# CdBofC-CTD Minibinder: Variant Notes

The target is the Bypass of forespore C C-terminal domain-containing protein from *Clostridioides difficile*.

Target sequence: MSEVQSTGDTDTKVDPAKFNKYTLETEDEFIVLYKYDKEGKKELVEKTDISIGALPKKVQDEIKKGIILNSEDEAYTRLEEFGS

Starting binder sequence, a 93-residue minibinder: NRERQKKIKRALVFIKVALGQARIFYEMARNGEMSREEAIAEIRRKRDPLLELIREVLALAAKERDPEFKREALRIVEEVYRAFEEVWRAIRR

This is the structural model for those sequences.
Amino acid sequence: MSEVQSTGDTDTKVDPAKFNKYTLETEDEFIVLYKYDKEGKKELVEKTDISIGALPKKVQDEIKKGIILNSEDEAYTRLEEFGS
Amino acid sequence: NRERQKKIKRALVFIKVALGQARIFYEMARNGEMSREEAIAEIRRKRDPLLELIREVLALAAKERDPEFKREALRIVEEVYRAFEEVWRAIRR
Repeated sequence: MSEVQSTGDTDTKVDPAKFNKYTLETEDEFIVLYKYDKEGKKELVEKTDISIGALPKKVQDEIKKGIILNSEDEAYTRLEEFGS
Repeated sequence: NRERQKKIKRALVFIKVALGQARIFYEMARNGEMSREEAIAEIRRKRDPLLELIREVLALAAKERDPEFKREALRIVEEVYRAFEEVWRAIRR
């Protein structure tokens, strides 16, 4: 069995596509908004109370990989789409 | 104030999402994917956070100096709250 890291992403390979980007990812079954800096360091922007389990499986899989966004406004627009 | 408007915009997003998740639970109950009792519980769990977000928007909007921004924010709150309460009432019938 592999061990599960609590944060998951700060001490492993960070996809260069995330550098200087916002992402929607998961933490504890909820959607979380992160900001990656130019060096790939992940900073928490906001934990939401949006339950990933209430979303279509395809969307759940996308969020688990990380949805990459160019701005905070794009992130909130994407979150709004989950409610429609 | 840019920071106030940013907080209002954020709150409005989550207000809309709360409605969307309530509708999902409602449809799951209608489709037999979730019991009616479970859907009531899930929608109830979304209701309190929704009310807190609405209170935040109302408090911030009271300080808002841009009348068009204020009017639009309050319009959204009213529409979403009305729609949410409709879902809440419908699932309890």

Nothing here was measured in a laboratory: the structures and the effects on binding are all computational predictions.

## 1. I24Y

Ile24 sat on the binder's first helix and made only slight contact with the target's Ala54. The mutation I24Y replaced it with a larger, aromatic side chain that also carries a hydroxyl.

The variant came out level with the parent sequence in the prediction, so Ile24 was kept. Tyr24 rested more firmly against Ala54 in the model. That small alanine probably offers little surface for a large ring to exploit.

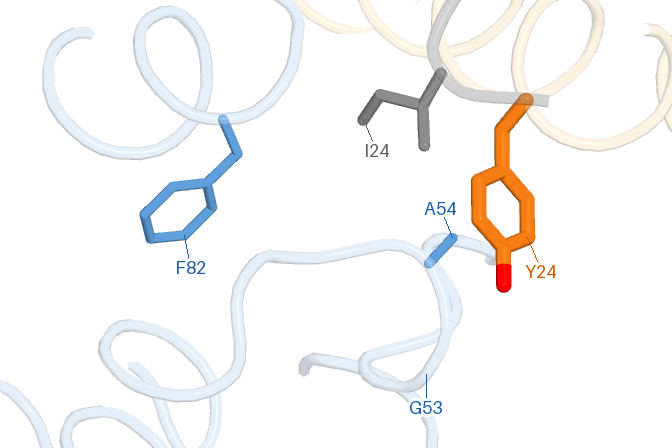
Close-up of I24Y, with the old side chain in gray, the new one in orange and the target's Gly53, Ala54 and Phe82 in blue. The close-ups each come from a single predicted structure, whose polar contacts are dashed; the description keeps to bonds found in a majority of the models.

## 2. V13I

Val13, also on the first helix, lay against the target's Tyr76, Leu79 and Glu80. V13I kept the side chain hydrophobic and branched but made it one carbon longer.

This variant came out far ahead in the prediction, and Ile13 was carried forward into the parent sequence. Ile13 touched the same three target residues. Elsewhere, the binder's Pro49 gained contact with the target's Asp49, while Lys16 lost some contact with Glu80 but kept its salt bridge there. The extra carbon probably filled the greasy patch around Tyr76 and Leu79 better.

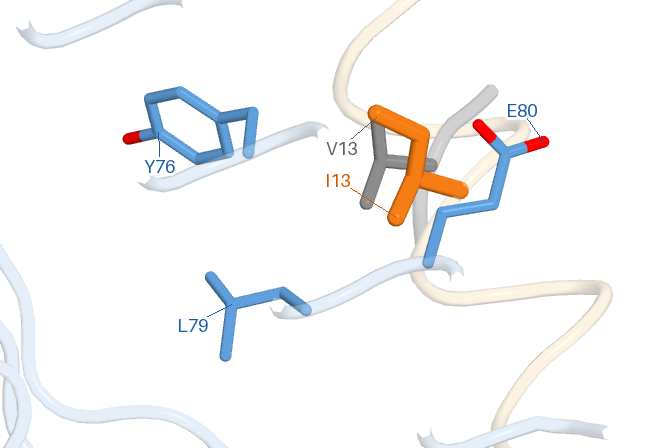
Close-up of V13I beside the target's Tyr76, Leu79 and Glu80.

## 3. R10Y

Arg10 lay one helical turn before position 13 or 14. It formed a salt bridge with the target's Glu46 and rested on Tyr76. R10Y exchanged its positive charge for a neutral aromatic ring.

The mutation was expected to hurt, and the variant came out behind the parent sequence, which kept Arg10. Tyr10 contacted Glu72 and Tyr76 of the target, but the salt bridge with Glu46 was gone. Losing that charge pairing is the likeliest reason for the weaker prediction.

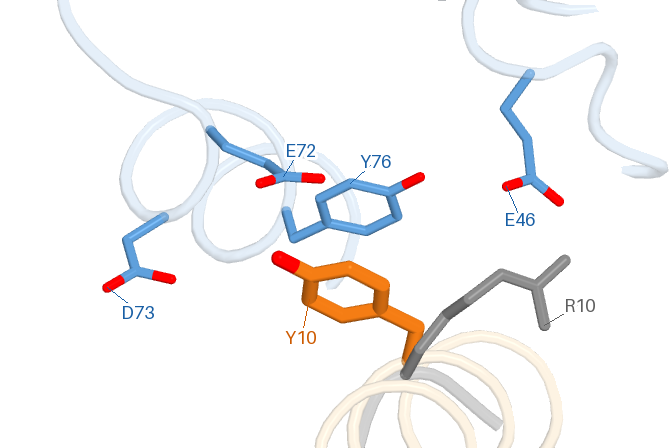
Close-up of R10Y with the target's Glu46, Glu72, Asp73 and Tyr76.

## 4. P49S

Pro49, on the binder's second helix, touched the target's Asp49. P49S put a small polar side chain in place of the rigid, nonpolar one.

Prediction could not separate the variant from the parent sequence, and Pro49 stayed. Ser49 still touched Asp49 and added a hydrogen bond to it. A single polar contact of this kind, at a site that may be open to water, would plausibly add little.

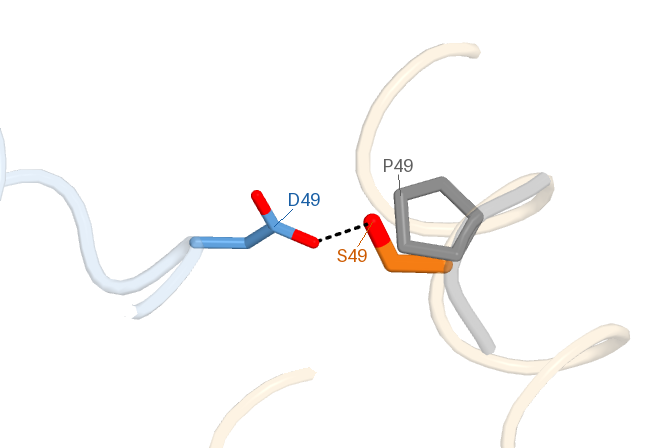
Close-up of P49S beside the target's Asp49.

## 5. F14V

Phe14 had one of the broadest footprints on the first helix, reaching the target's Glu46, Thr48, Ile50, Tyr76 and Leu79. F14V replaced the ring with a much smaller hydrophobic side chain.

The variant came out far behind in the prediction, so Phe14 remained. Val14 touched only Ile50. Around it, the binder's Arg10 switched its salt bridge from Glu46 to Glu72, and Lys16 lost its salt bridge with Glu80. Valine was probably too short to cover the surface that phenylalanine had covered.

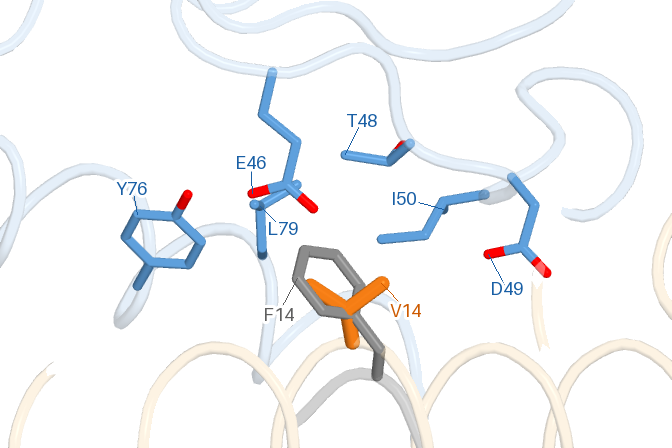
Close-up of F14V with the target's Glu46, Thr48, Asp49, Ile50, Tyr76 and Leu79.

## 6. I13E, K16R and K46Q

Three mutations were made together. Ile13 lay against the target's Tyr76, Leu79 and Glu80; Lys16 formed a salt bridge with Glu80; and Lys46, on the second helix, hydrogen-bonded to Ser51 and to the backbone of Asp49. I13E brought in a negative charge, K16R kept a positive one, and K46Q removed one.

Together they were expected to hurt badly, and the parent sequence was unchanged. The model did not place this variant reliably, so there are no new contacts to compare. A glutamate near the target's Glu80 would suffer charge repulsion, which makes I13E a plausible contributor, but the mutations were not separated.

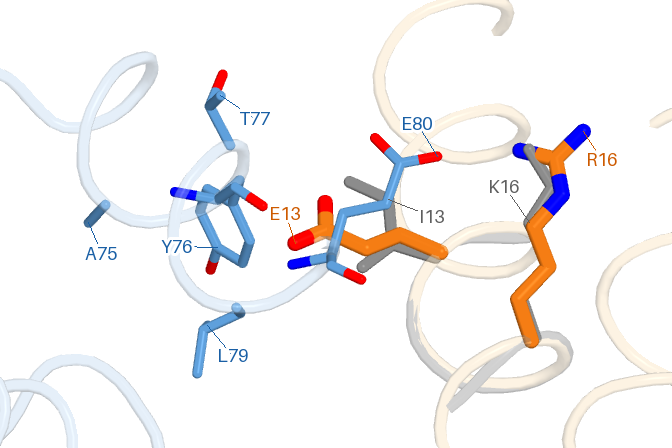
Close-up of I13E and K16R, with the variant laid onto the earlier design's pose, near the target's Ala75, Tyr76, Thr77, Leu79 and Glu80.

## 7. F14I, V17N and F25N

This variant changed three first-helix positions. Phe14 covered Glu46, Thr48, Ile50, Tyr76 and Leu79 of the target, Val17 touched Ile50 and Gly83, and Phe25 rested on Ala54. F14I shortened a hydrophobic side chain, while V17N and F25N replaced hydrophobic ones with polar amides.

The prediction put the variant far behind, and none of the three was kept. The binder shifted on the target. Ile14 touched only Ile50; Asn17 touched Ile50 and hydrogen-bonded to the backbone of Ser51; Asn25 made no lasting contact. Lys6 gained a salt bridge with Asp73 and Ile13 reached Ile50, but Lys16 lost its salt bridge with Glu80 and Gln21 lost its contacts with Ile50 and Ser51. The combined loss of hydrophobic surface is a likely cause, with no single mutation to blame.

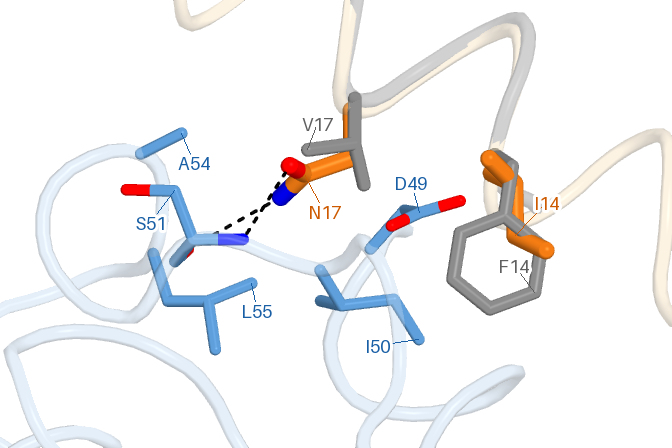
Close-up of V17N and F14I, with the old binder laid onto the new pose, near the target's Asp49, Ile50, Ser51, Ala54 and Leu55.

## 8. R10Y, E38K and P49S

Here Arg10 again began with its salt bridge to the target's Glu46 and its contact with Tyr76, and Pro49 with its contact to Asp49. Glu38, on the second helix, had no steady contact with the target. R10Y and P49S were combined with E38K, which reversed a charge.

The variant came out ahead in the prediction, by a plain margin, and all three mutations entered the parent sequence. Tyr10 touched Glu72 and Tyr76 and hydrogen-bonded to Asp73, a bond not seen when R10Y was made alone. Ser49 touched and hydrogen-bonded to Asp49; Lys38 still touched nothing steadily. Swapping a negative charge for a positive one may suit this acidic target even at a distance, but E38K was never tested alone, so the gain belongs to the set.

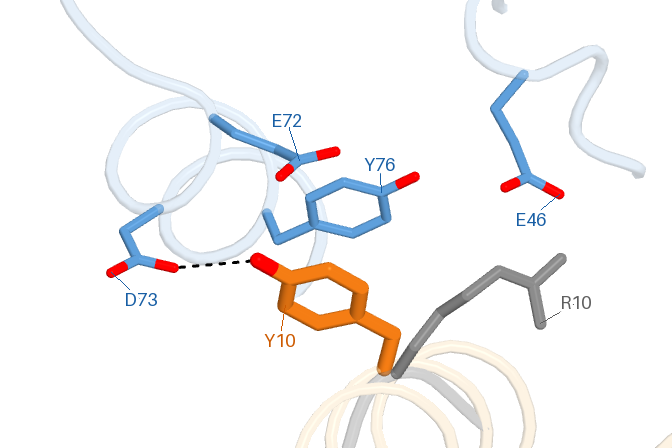
Close-up of R10Y with the target's Glu46, Glu72, Asp73 and Tyr76.

## 9. F14R

Phe14 still spanned the target's Glu46, Thr48, Ile50, Tyr76 and Leu79. F14R replaced its ring with a long, positively charged side chain.

No real difference was predicted, and Phe14 stayed. Arg14 touched Glu46 and Thr48 and formed salt bridges with Glu46 and Asp49, while the contacts with Ile50, Tyr76 and Leu79 disappeared. The new charge pairs probably made up for the lost hydrophobic contact.

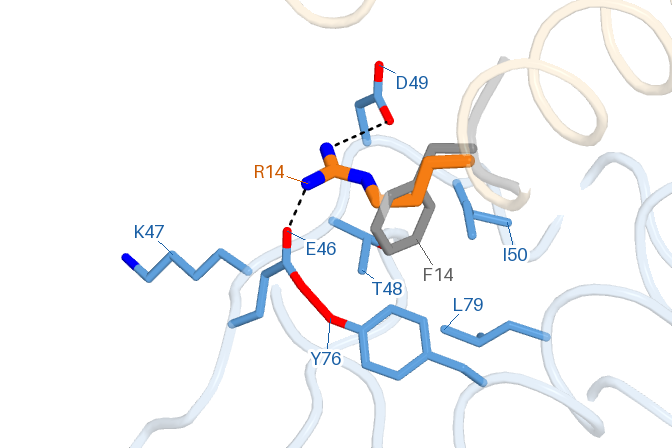
Close-up of F14R with the target's Glu46, Lys47, Thr48, Asp49, Ile50, Tyr76 and Leu79.

## 10. V17I

Val17 nestled against the target's Ile50, Glu80 and Gly83. V17I added one carbon to it.

The variant came out far behind the parent sequence, which retained Val17. Ile17 touched Ile50, Leu79 and Gly83 but no longer Glu80, and Ser49 lost its contact with Asp49 on the second helix. The space here may be too tight for the larger side chain, although the contacts alone do not prove it.

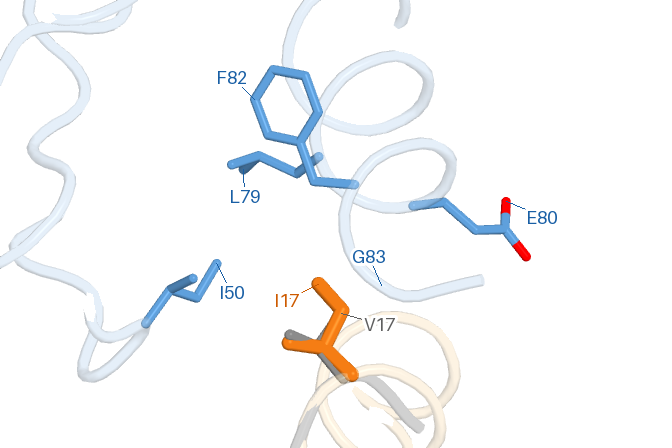
Close-up of V17I with the target's Ile50, Leu79, Glu80, Phe82 and Gly83.

## 11. Q21D

Gln21 touched the target's Ile50, Ser51 and Ala54, and its side chain hydrogen-bonded to the backbone of Ser51. Q21D substituted a shorter side chain with a negative charge.

This mutation was expected to hurt badly, so Gln21 was kept. The model gave no dependable placement for the variant, leaving no new contacts to read. A negative charge is probably unwelcome so close to the target's acidic residues.

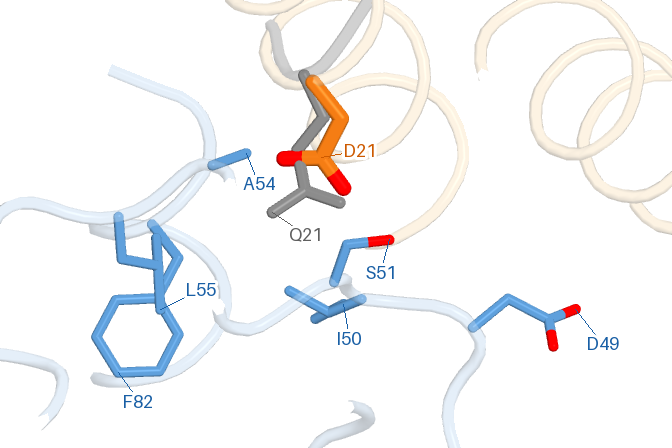
Close-up of Q21D, with the variant laid onto the earlier design's pose, near the target's Asp49, Ile50, Ser51, Ala54, Leu55 and Phe82.

## 12. F14H, V17W and Q21L

Three neighbors on the first helix changed at once. Phe14 covered Glu46, Thr48, Ile50, Tyr76 and Leu79; Val17 touched Ile50, Glu80 and Gly83; Gln21 touched Ile50, Ser51 and Ala54 and hydrogen-bonded to the backbone of Ser51. F14H introduced a more polar ring, V17W a much bulkier one, and Q21L a side chain unable to hydrogen-bond.

In the prediction the variant fell far behind, and the parent sequence stood. Its position on the target was too uncertain for any contacts to be assigned. Tryptophan's bulk and the lost hydrogen bond could each have contributed, but this variant cannot tell them apart.

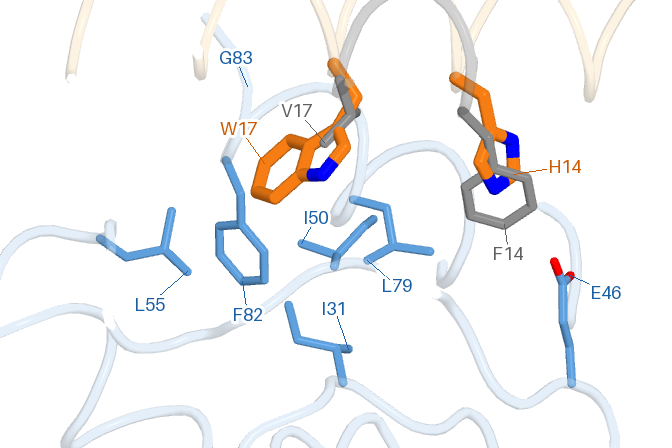
Close-up of V17W and F14H with the target's Ile31, Glu46, Ile50, Leu55, Leu79, Phe82 and Gly83.

## 13. Q21E

Gln21 had the same contacts as before: Ile50, Ser51 and Ala54, plus the hydrogen bond to the backbone of Ser51. Q21E kept its length and nearly its shape but added a negative charge.

The variant came out far behind, and Gln21 stayed. Glu21 kept its contact with Ile50 and the hydrogen bond to Ser51's backbone, but no longer rested on Ser51 or Ala54. Lys46 exchanged its hydrogen bond with Ser51 for a salt bridge with Asp49, and Ser49 lost contact with Asp49. With size nearly unchanged, the added negative charge near an acidic surface is the likeliest problem.

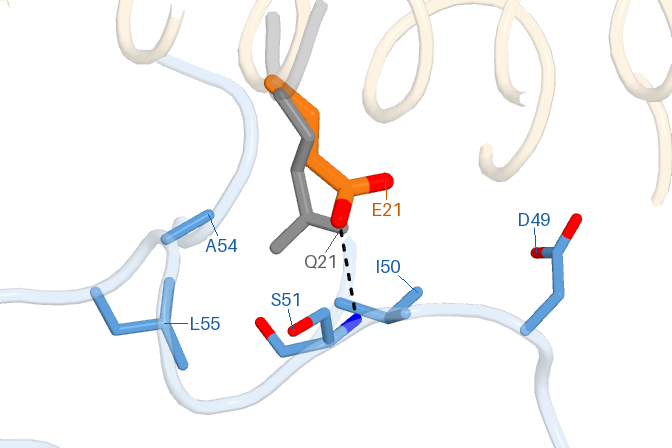
Close-up of Q21E with the target's Asp49, Ile50, Ser51, Ala54 and Leu55.

## 14. Y10L

Tyr10 touched the target's Glu72 and Tyr76 and hydrogen-bonded to Asp73. Y10L left a hydrophobic side chain with neither ring nor hydroxyl.

It was expected to hurt badly, and the parent sequence kept Tyr10. Leu10 touched only Tyr76. The loss of the hydrogen bond to Asp73 probably mattered, since leucine cannot form one.

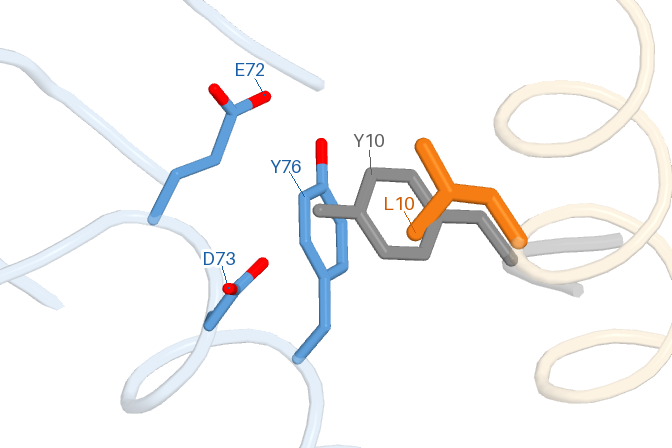
Close-up of Y10L with the target's Glu72, Asp73 and Tyr76.

## 15. I24L

Ile24 rested on the target's Ala54. I24L moved the branch point of the side chain without changing its size.

The prediction placed the variant far behind, and Ile24 remained. Leu24 still touched Ala54. Nearby, Gln21 lost its contact with Ala54, Lys46 traded its hydrogen bond with Ser51 for a salt bridge with Asp49, and Ser49 lost contact with Asp49. These shifts are modest, and the contacts do not explain so large a drop.

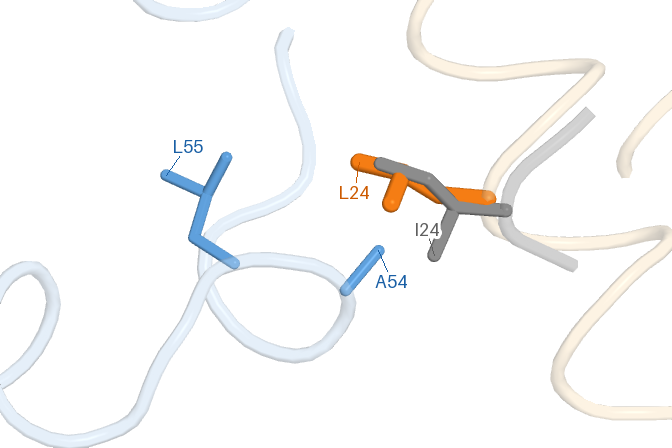
Close-up of I24L with the target's Ala54 and Leu55.

## 16. I13P

In the current parent sequence, Ile13 touched the target's Tyr76 and Glu80. I13P put a proline in the middle of the first helix.

The variant came out far behind, so Ile13 was retained. Pro13 touched only Glu80. Proline disrupts helices, which probably disturbed the surface that carries most of the contacts.

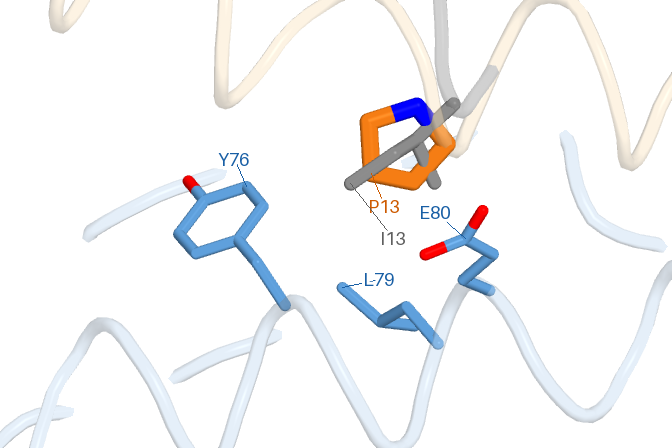
Close-up of I13P with the target's Tyr76, Leu79 and Glu80.

## 17. K46Y

Lys46 hydrogen-bonded to Ser51 and to the backbone of Asp49. K46Y replaced its flexible, charged chain with an aromatic ring and a hydroxyl.

A large loss was predicted, and Lys46 stayed. Tyr46 hydrogen-bonded to the backbones of Asp49 and Ser51, yet Gln21 lost its contacts with Ile50 and Ser51, including its hydrogen bond. Losing a positive charge beside Asp49 probably added to the damage.

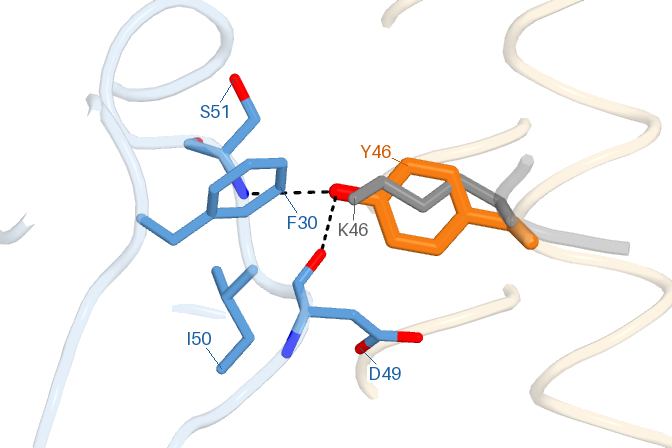
Close-up of K46Y with the target's Phe30, Asp49, Ile50 and Ser51.

## 18. Y10M

Tyr10 started from its contacts with the target's Glu72 and Tyr76 and its hydrogen bond to Asp73. Y10M offered a long, flexible, mostly nonpolar side chain.

The variant came out far behind the parent sequence, and Tyr10 was kept. Met10 touched Tyr76 alone. As methionine has no hydroxyl, the missing bond to Asp73 is again a likely part of the reason.

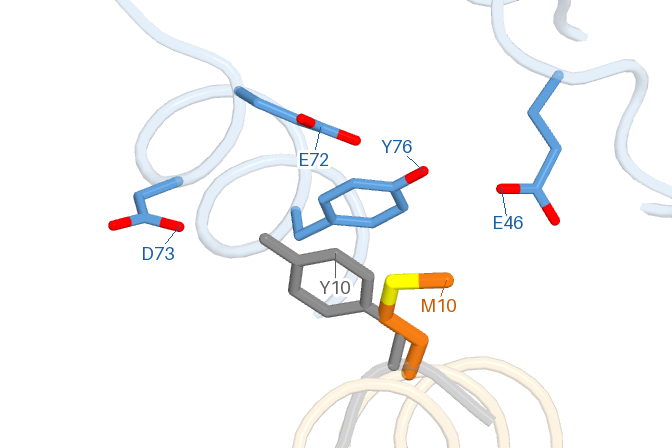
Close-up of Y10M with the target's Glu46, Glu72, Asp73 and Tyr76.

## 19. F14L

Phe14 reached Glu46, Thr48, Ile50, Tyr76 and Leu79 of the target. F14L replaced the ring with a smaller, flexible hydrophobic side chain.

This variant came out far ahead in the prediction, and Leu14 joined the parent sequence. Leu14 touched only Glu46 and Tyr76, and Lys16 lost its salt bridge with Glu80. Fewer contacts do not explain a large gain; leucine may simply fit with less strain than the bulky ring.

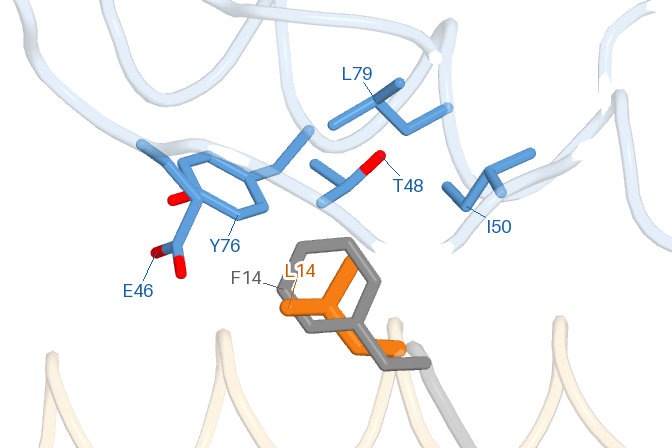
Close-up of F14L with the target's Glu46, Thr48, Ile50, Tyr76 and Leu79.

## Final design

The best design overall was the F14L variant, which carried R10Y, V13I, F14L, E38K and P49S relative to the start. It was predicted to be far better than the starting design, with a confidently modeled interface.

Final binder sequence: NRERQKKIKYALILIKVALGQARIFYEMARNGEMSREKAIAEIRRKRDSLLELIREVLALAAKERDPEFKREALRIVEEVYRAFEEVWRAIRR

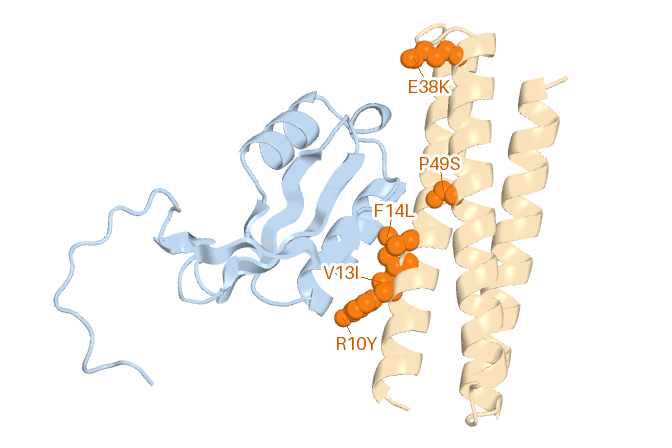
The whole final complex, with the target in pale blue, the binder in pale orange and the side chains that differ from the start as orange spheres.

## What this target wants from a binder

The predictions favored a first helix that lays a hydrophobic stripe along the target and edges it with polar and positive groups. At position 13, isoleucine was preferred to valine, and proline was strongly disfavored. At 14, leucine did best; phenylalanine and arginine came out level with each other, and valine, tested in an earlier parent sequence, did badly. Position 17 favored valine over the slightly larger isoleucine.

Position 21 favored glutamine, which is neutral and can bond to the backbone of the target's Ser51; both acidic replacements were predicted to hurt badly. At 24, isoleucine was far better than leucine, for reasons the contacts leave open, while tyrosine made no difference in the starting design.

Position 10 depended on context. Tyrosine alone trailed arginine, but it was part of a winning set, and once it was in place leucine and methionine were much worse. A side chain able to pair with the target's Glu46 or Asp73 seems useful there.

On the second helix, lysine at 46 was favored over tyrosine beside Asp49 and Ser51. Serine at 49 was neutral alone, and the value of lysine at 38 remains unisolated. Lys6, which paired with Glu72 in the final model, was never varied.

The target's side of the interface is rich in acids: Glu46, Asp49, Glu72, Asp73 and Glu80. The predictions therefore favor keeping negative charges off the binder's contact face, avoiding helix breakers, and testing even one-carbon changes individually.